Mutations in a nanobody against a Mollicutes rhodanese-like protein

Target, a rhodanese-like domain-containing protein from Mollicutes (possibly one domain of it): MKNSIEISNEKFFELLDKGWQVIDVRDKYEYENFEKFLPSLNISYPEVLEDVKKKWPNLDAKLIFVCNHGNRSGLTARYLHKLGYFNVYVLDTGIAGL

Starting nanobody: QVQLVESGGGLVQPGGRLRLSCAASGFTSDIDIMQWYRQSPGTERELVAAILISDNYTDYGDSVKGRFTISRDNAKTTVYLEMNSLKPEDTATYYCSALARGKMYWGRGTQVTVSS

Predicted complex (target, then binder):
């Protein structure tokens, strides 16, 4: 369970209640013009992958990555795991499943 | 000098197959991620496929999942995109991209045209 980066809608809302931040990795046009979850911060893929430690200097940062269907966010979270960010998850269904 | 050079594009019939290659050279640091994007006139660039070099984790855009395969030569810094069951909608300029030391690099692109 703790080894899975993808989380259910139920777990997503549980973590939000605990103060986890939502990062939407869709491009700016998608974020501005289509359904989105709020509150969230939009950092587009692939820009989210650049200078990760500058964005989140604390390795304990608590982040949930979202996109439309989970593919861009899944790779993002796995890359951050390789960098030492172990408190990162992906909404399995993407925004489309909320 | 950092370079990403794509090759293997061309004209193919619907249902056909192509293999793209991207050769990376001049990188002084390890490459963390290699990817393929594509862009048609009048659209934004779209992620096609990505591979995390450290463990070969791969991911694909929804429109190509099951038809395209990203892979790499373990002994070299070359990544491939095997494209099967090609459709006219796959017509685009295909770009190779690499993330190294927190920075994203881009190739010049190769044209793939799917037309009967």
């Amino acid at each position: 369970m703790k080894n899975s980066i993808e989380i259910s809608n139920e777990k997503f809302f549980e973590l939000l209640d605990k103060g986890w931040q939502v990062i939407d990795v869709r491009d700016k046009y998608e974020y501005e013009n289509f359904e989105k979850f709020l509150p969230s911060l939009n950092i587009s893929y692939p820009e989210v992958l650049e200078d990760v430690k500058k964005k989140w200097p604390n390795l304990d940062a608590k982040l949930i990555f979202v996109c439309n269907h989970g593919n861009r966010s899944g790779l993002t979270a796995r890359y951050l795991h390789k960098l030492g960010y172990f408190n990162v998850y992906v909404l399995d269904t993407g925004i489309a499943g909320l | 000098q950092v370079q990403l050079v794509e090759s293997g594009g061309g004209l193919v019939q619907p249902g056909g197959r192509l293999r793209l290659s991207c050769a990376a050279s001049g990188f002084t640091s390890d490459i963390d991620i290699m990817q393929w994007y594509r862009q048609s006139p009048g659209t934004e660039r779209e992620l096609v496929a990505a591979i995390l070099i450290s463990d070969n984790y791969t991911d694909y855009g929804d429109s190509v999942k099951g038809r395209f395969t990203i892979s790499r030569d373990n002994a070299k810094t070359t990544v491939y995109l095997e494209m099967n069951s090609l459709k006219p909608e796959d017509t685009a300029t295909y770009y190779c991209s690499a993330l190294a030391r927190g920075k994203m690099y881009w190739g010049r692109g190769t044209q793939v045209t799917v037309s009967s």

The site was mostly helical, with target Y45, P46, L49, L75 and Y79 providing nonpolar surface, E50 and D51 negative charge, and R78 and K82 positive charge. Numbering is sequential along each chain, not an antibody scheme, and mutations always refer to the binder. All structures and all verdicts on binding came from computed predictions, not measurements. Each variant was built on and compared with the running best, initially the starting nanobody.

L99A shortened a CDR3 leucine that lay against target L49 and Y79. Predicted affinity decreased sharply. Alanine still touched Y79 but no longer reached L49, and binder Y57 and Y60 lost hydrogen bonds to the target. A methyl group was probably too small to fill the space.

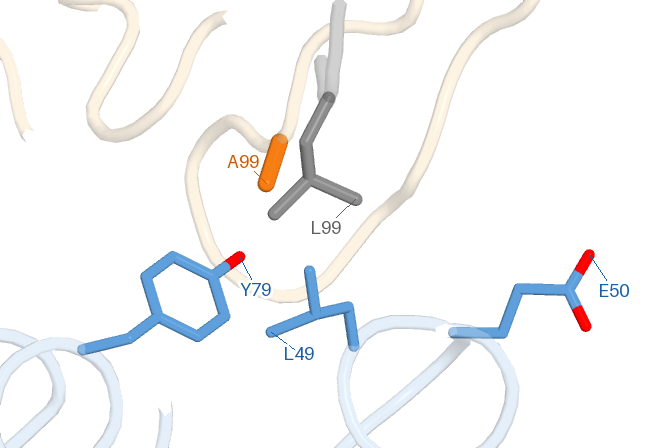
L99A near target L49, E50 and Y79, with the old side chain gray, the new one orange and target residues blue. In every panel, a dashed line is a polar contact in that particular model; the text counts only contacts that most of the models share.

L99Y put an aromatic ring in place of the same leucine between target L49 and Y79. It was predicted to be harmful. Tyrosine touched only L49, and the backbone hydrogen bonds from binder G102 and M104 to target D51 and E50 disappeared, suggesting that the ring displaced CDR3.

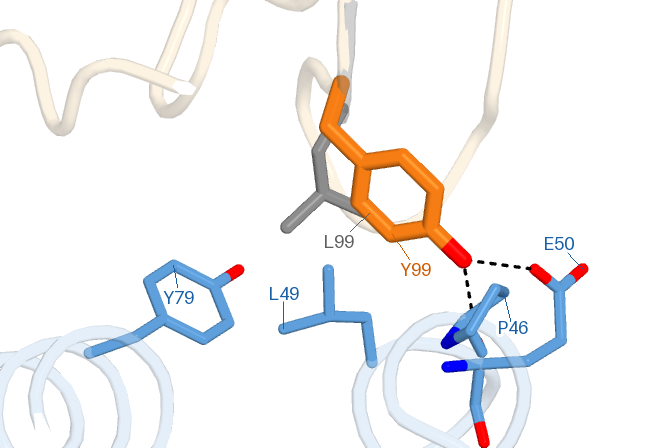
L99Y with target P46, L49, E50 and Y79.

D32Y replaced a CDR1 aspartate resting on target Y79. Predicted affinity decreased. The tyrosine also rested on Y79 and found no new partner, while binder Y57 lost its hydrogen bond to target R78. The extra bulk apparently added nothing useful.

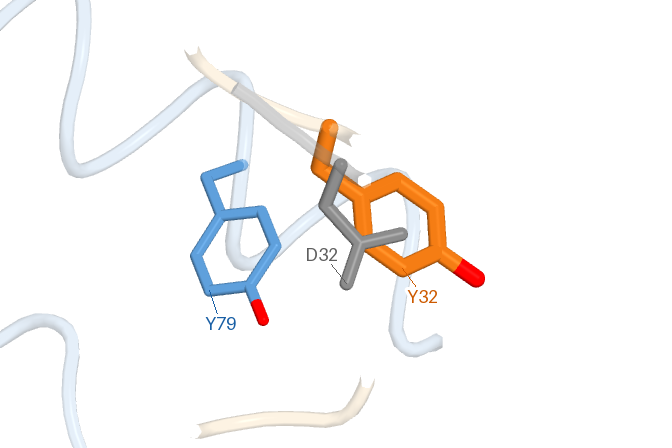
D32Y beside target Y79.

D55V+Y57D changed two CDR2 residues: D55 formed a salt bridge with target K82, and Y57 lay against target L75 and R78, hydrogen bonding to the latter. The pair was predicted to be harmful. V55 made no stable contact, and D57 formed salt bridges with target K2 and R78 but left L75. New charge pairs may not have repaid the lost ring, though the two effects could not be separated.

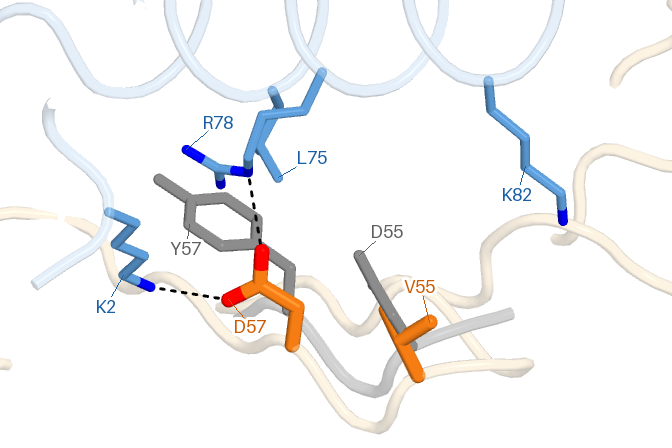
D55V+Y57D with target K2, L75, R78 and K82.

D30P+R101Q altered a CDR1 and a CDR3 residue, neither in steady contact with the target. Predicted affinity stayed about the same. The replacements also made no lasting contact, which probably explained the tolerance. The starting nanobody remained the running best.

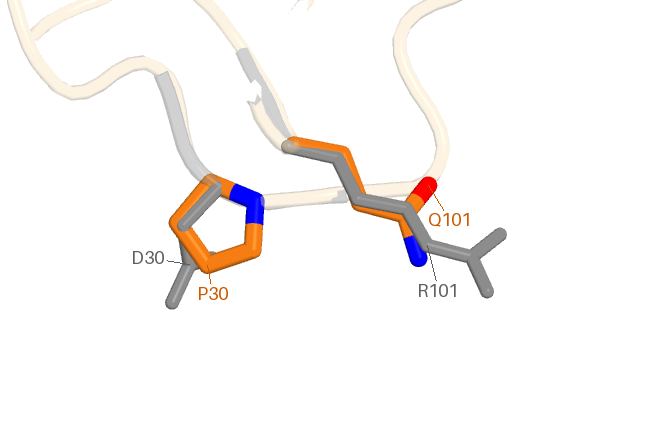
D30P+R101Q, with no target residue near enough to draw.

L52F enlarged a CDR2 leucine that touched target R78 and K82. It was predicted to be helpful and became the running best. Phenylalanine kept both contacts and reached target L75 and Y79. Binder A50 and D59 also met L75, although binder I33 left it. The broader side chain probably covered this helix face more fully.

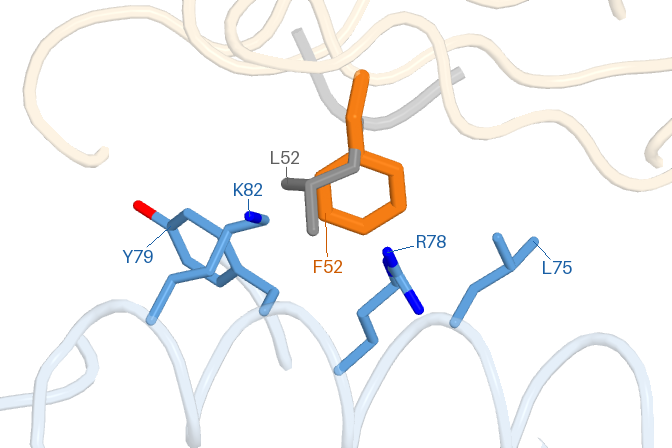
L52F with target L75, R78, Y79 and K82.

D55E+L99F lengthened the aspartate now paired with target R78 and K82 and enlarged the leucine on target L49 and Y79. A large decrease in predicted affinity followed. E55 kept only the R78 salt bridge. F99 added target E50 to its contacts, but binder I33 came off target Y79, and binder Q35 and Y37 stopped packing on target Y45. The ring may have crowded its neighbours, but this variant did not isolate it.

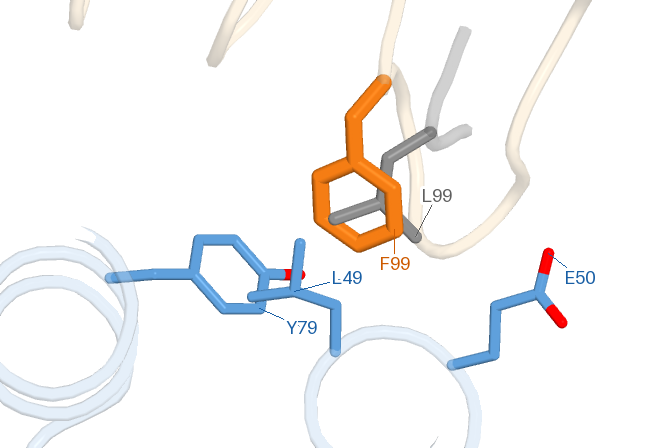
L99F with target L49, E50 and Y79.

F52L+R101Q reverted the phenylalanine spanning target L75, R78, Y79 and K82 and changed the noncontacting R101. The combination was predicted to be harmful. L52 touched only R78 and K82, and Q101 had no steady partner. Given the earlier single mutation at 52, losing the ring was the likely cause.

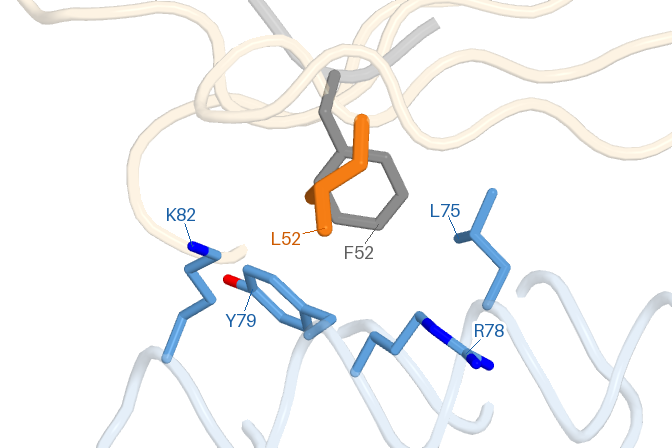
F52L with target L75, R78, Y79 and K82.

S54D+M104L changed a CDR2 serine that only grazed target K82 and a CDR3 methionine lying on target P46, L49 and E50. Predicted affinity increased, and both were carried forward with L52F. D54 packed against K82 and formed a salt bridge with it. L104 lost L49 but kept P46, E50 and the backbone hydrogen bond to E50. Both the charge pair and the less flexible leucine could have helped, and neither was tested alone.

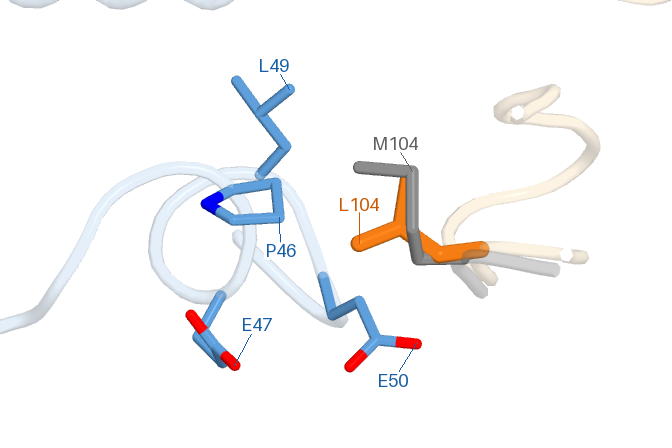
M104L with target P46, E47, L49 and E50.

F52I+G102F replaced the ring on target L75, R78, Y79 and K82, along with a CDR3 glycine whose backbone hydrogen bonded to that of target D51. Together they were predicted to be harmless, but were not kept. I52 lost Y79, and F102 traded the hydrogen bond for packing on target V52, K53 and L83. Gains and losses may have cancelled.

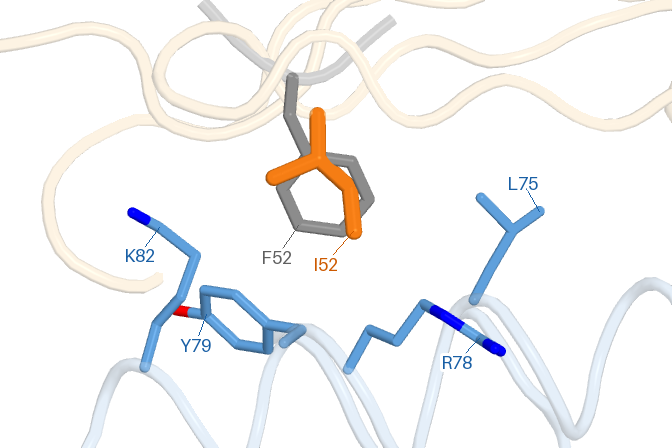
F52I with target L75, R78, Y79 and K82.

R101D reversed the charge of a CDR3 residue with no steady target contact. Predicted affinity was essentially unchanged, and R101 was retained. The aspartate found no partner either, so charge here seemed to matter little.

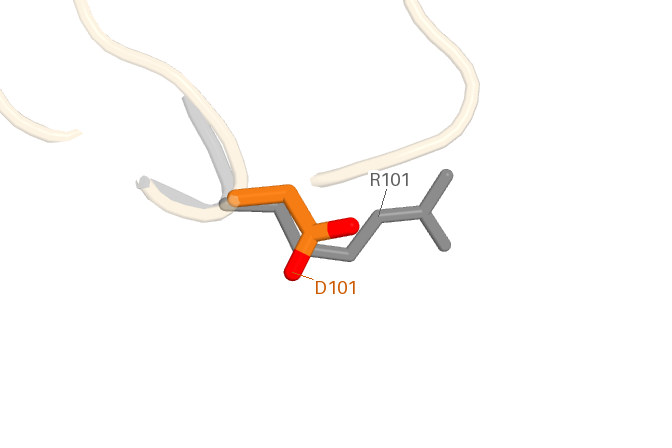
R101D, with no target residue within drawing range.

L99F, this time alone, again replaced the leucine against target L49 and Y79. Predicted affinity decreased. The ring touched both of those and target E50, but binder D32 and I33 lost Y79, and binder Y37 lost target P46. As with tyrosine, an aromatic side chain seemed to fit at its neighbours' expense.

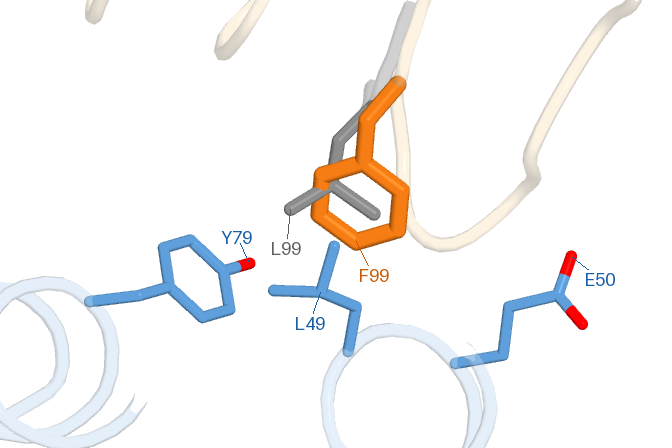
The single mutation L99F with target L49, E50 and Y79.

I33Y+Y57R changed a CDR1 isoleucine on target Y79 and the tyrosine on target L75 and R78. The pair was predicted to be very harmful. Y33 left Y79 to touch target L49 and hydrogen bond to target Y45. R57 lost the tyrosine's packing and put a positive charge beside target R78. Repulsion plausibly contributed, though I33Y may have shared the blame.

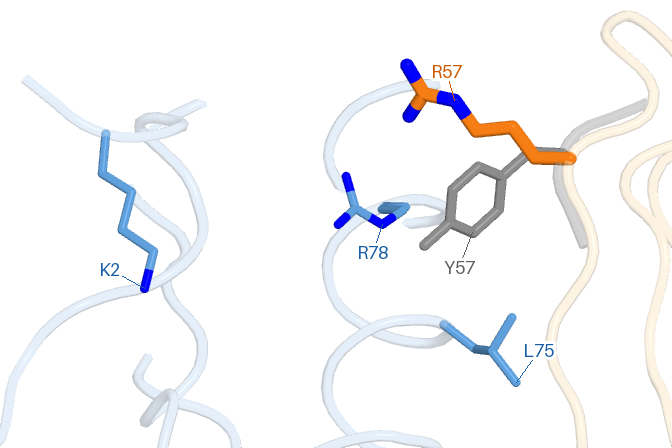
Y57R with target K2, L75 and R78.

Y57P changed only the tyrosine lying on target L75 and R78. Predicted affinity decreased steeply. Proline touched R78 but not L75. Losing the aromatic surface was a likely cause, and proline may also have strained the CDR2 backbone.

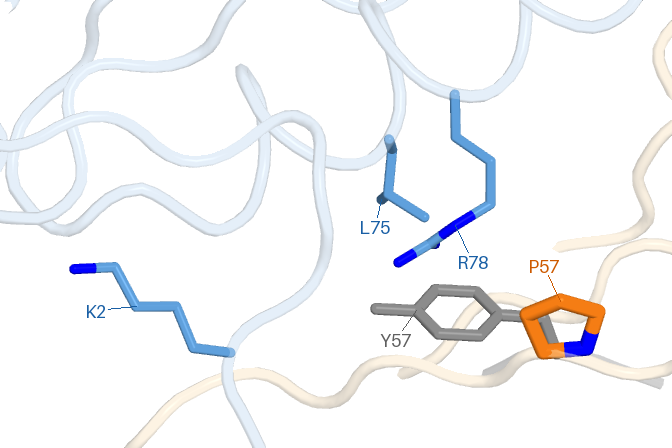
Y57P with target K2, L75 and R78.

D55N neutralized the aspartate that formed salt bridges with target R78 and K82. The mutation was predicted to be helpful and joined the running best. N55 had no steady target contact, but binder D32 gained a salt bridge with K82 and binder Y57 regained its hydrogen bond to R78. With binder D54 next door, another acid may have been surplus, though the contacts did not fully explain the gain.

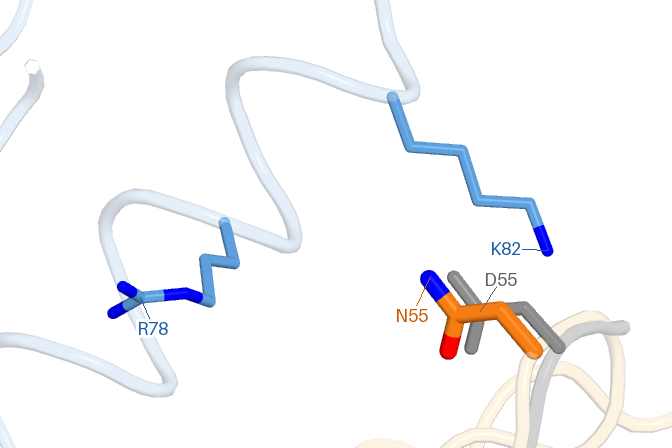
D55N with target R78 and K82.

L99R introduced a positive charge in place of the leucine on target L49 and Y79. It was predicted to be severely harmful. No reliable binding arrangement emerged, so new contacts could not be assigned. Burying a long, charged side chain against this nonpolar patch was probably costly.

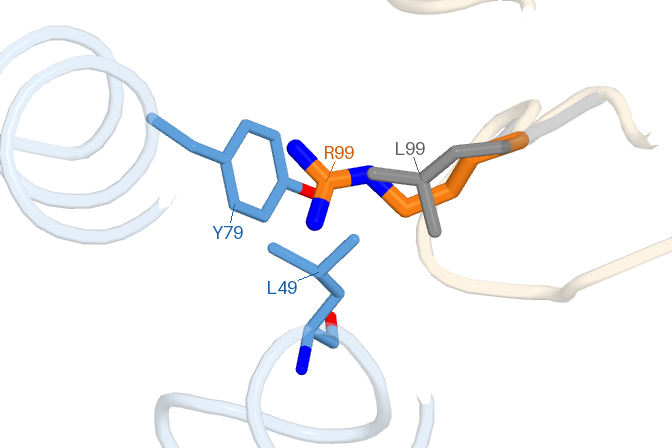
L99R laid onto the earlier design's pose, with target L49 and Y79.

D59L+G102H replaced a CDR2 aspartate touching target N71 and L75 and the glycine bonded to the target D51 backbone. Predicted affinity decreased greatly. L59 kept only L75, and binder Y60 lost its backbone hydrogen bond to N71. H102 gave up D51, instead hydrogen bonding to target Y79 and touching target L83. Losing backbone bonds in two regions may have been the problem, but neither mutation was isolated.

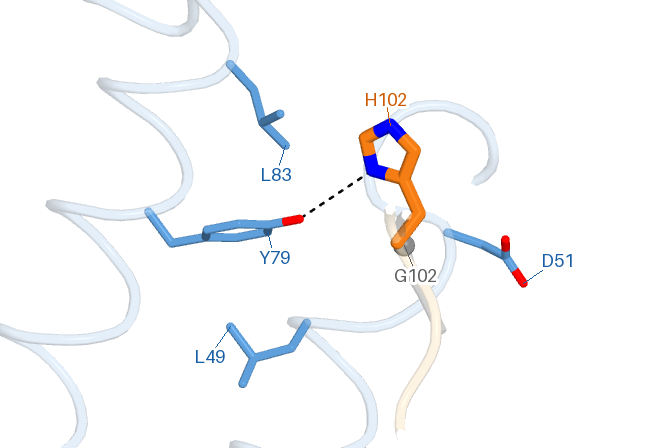
G102H with target L49, D51, Y79 and L83.

Y57K substituted lysine for the tyrosine that covered target L75 and R78 and hydrogen bonded to R78. This was predicted to be strongly harmful. Lysine held no stable contact. Like the other replacements at 57, it lost L75, and its charge was probably unwelcome near R78.

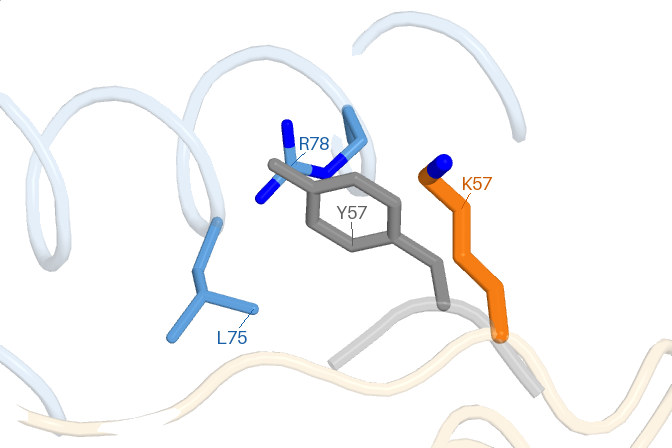
Y57K with target L75 and R78.

Q35V replaced a CDR1 glutamine that both packed against and hydrogen bonded to target Y45. The decrease in predicted affinity was large. Valine only brushed target P46, and the nanobody shifted, with binder Y37 leaving Y45 and binder I33 leaving target Y79. Glutamine's reach and amide group probably helped set the orientation.

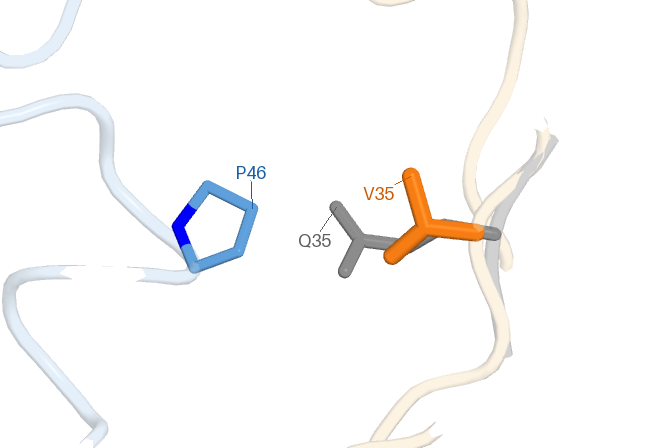
Q35V near target P46, with the old binder laid onto the new pose.

The best design overall carried L52F+S54D+D55N+M104L. Its predicted affinity was far above that of the starting nanobody, and its interface was modelled with confidence.

Final nanobody: QVQLVESGGGLVQPGGRLRLSCAASGFTSDIDIMQWYRQSPGTERELVAAIFIDNNYTDYGDSVKGRFTISRDNAKTTVYLEMNSLKPEDTATYYCSALARGKLYWGRGTQVTVSS

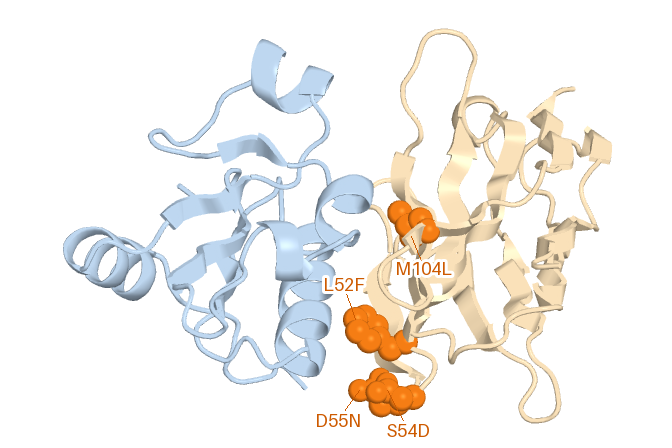
The whole final complex, target pale blue and binder pale orange, with side chains that differ from the start as orange spheres.

For this target, the predictions favored a closely fitted nonpolar interface supported by hydrogen bonds. Binder position 99 needed a medium aliphatic side chain against target L49 and Y79, with leucine preferred over alanine, aromatics and arginine. Aromatics suited the helix bearing target L75 and R78: phenylalanine at binder 52 and tyrosine at 57. Binder 35 favored glutamine for target Y45. Near target K82, the preferred design had aspartates at binder 32 and 54 and neutral asparagine at 55, although D54 was only tested together with L104, which lay on target P46 and E50. It also kept backbone hydrogen bonds to target E50, D51 and N71. Binder 101 tolerated changes of charge. The predictions argued against positive charge or proline at 57, resizing L99, and counting on an extra salt bridge to make up for lost packing.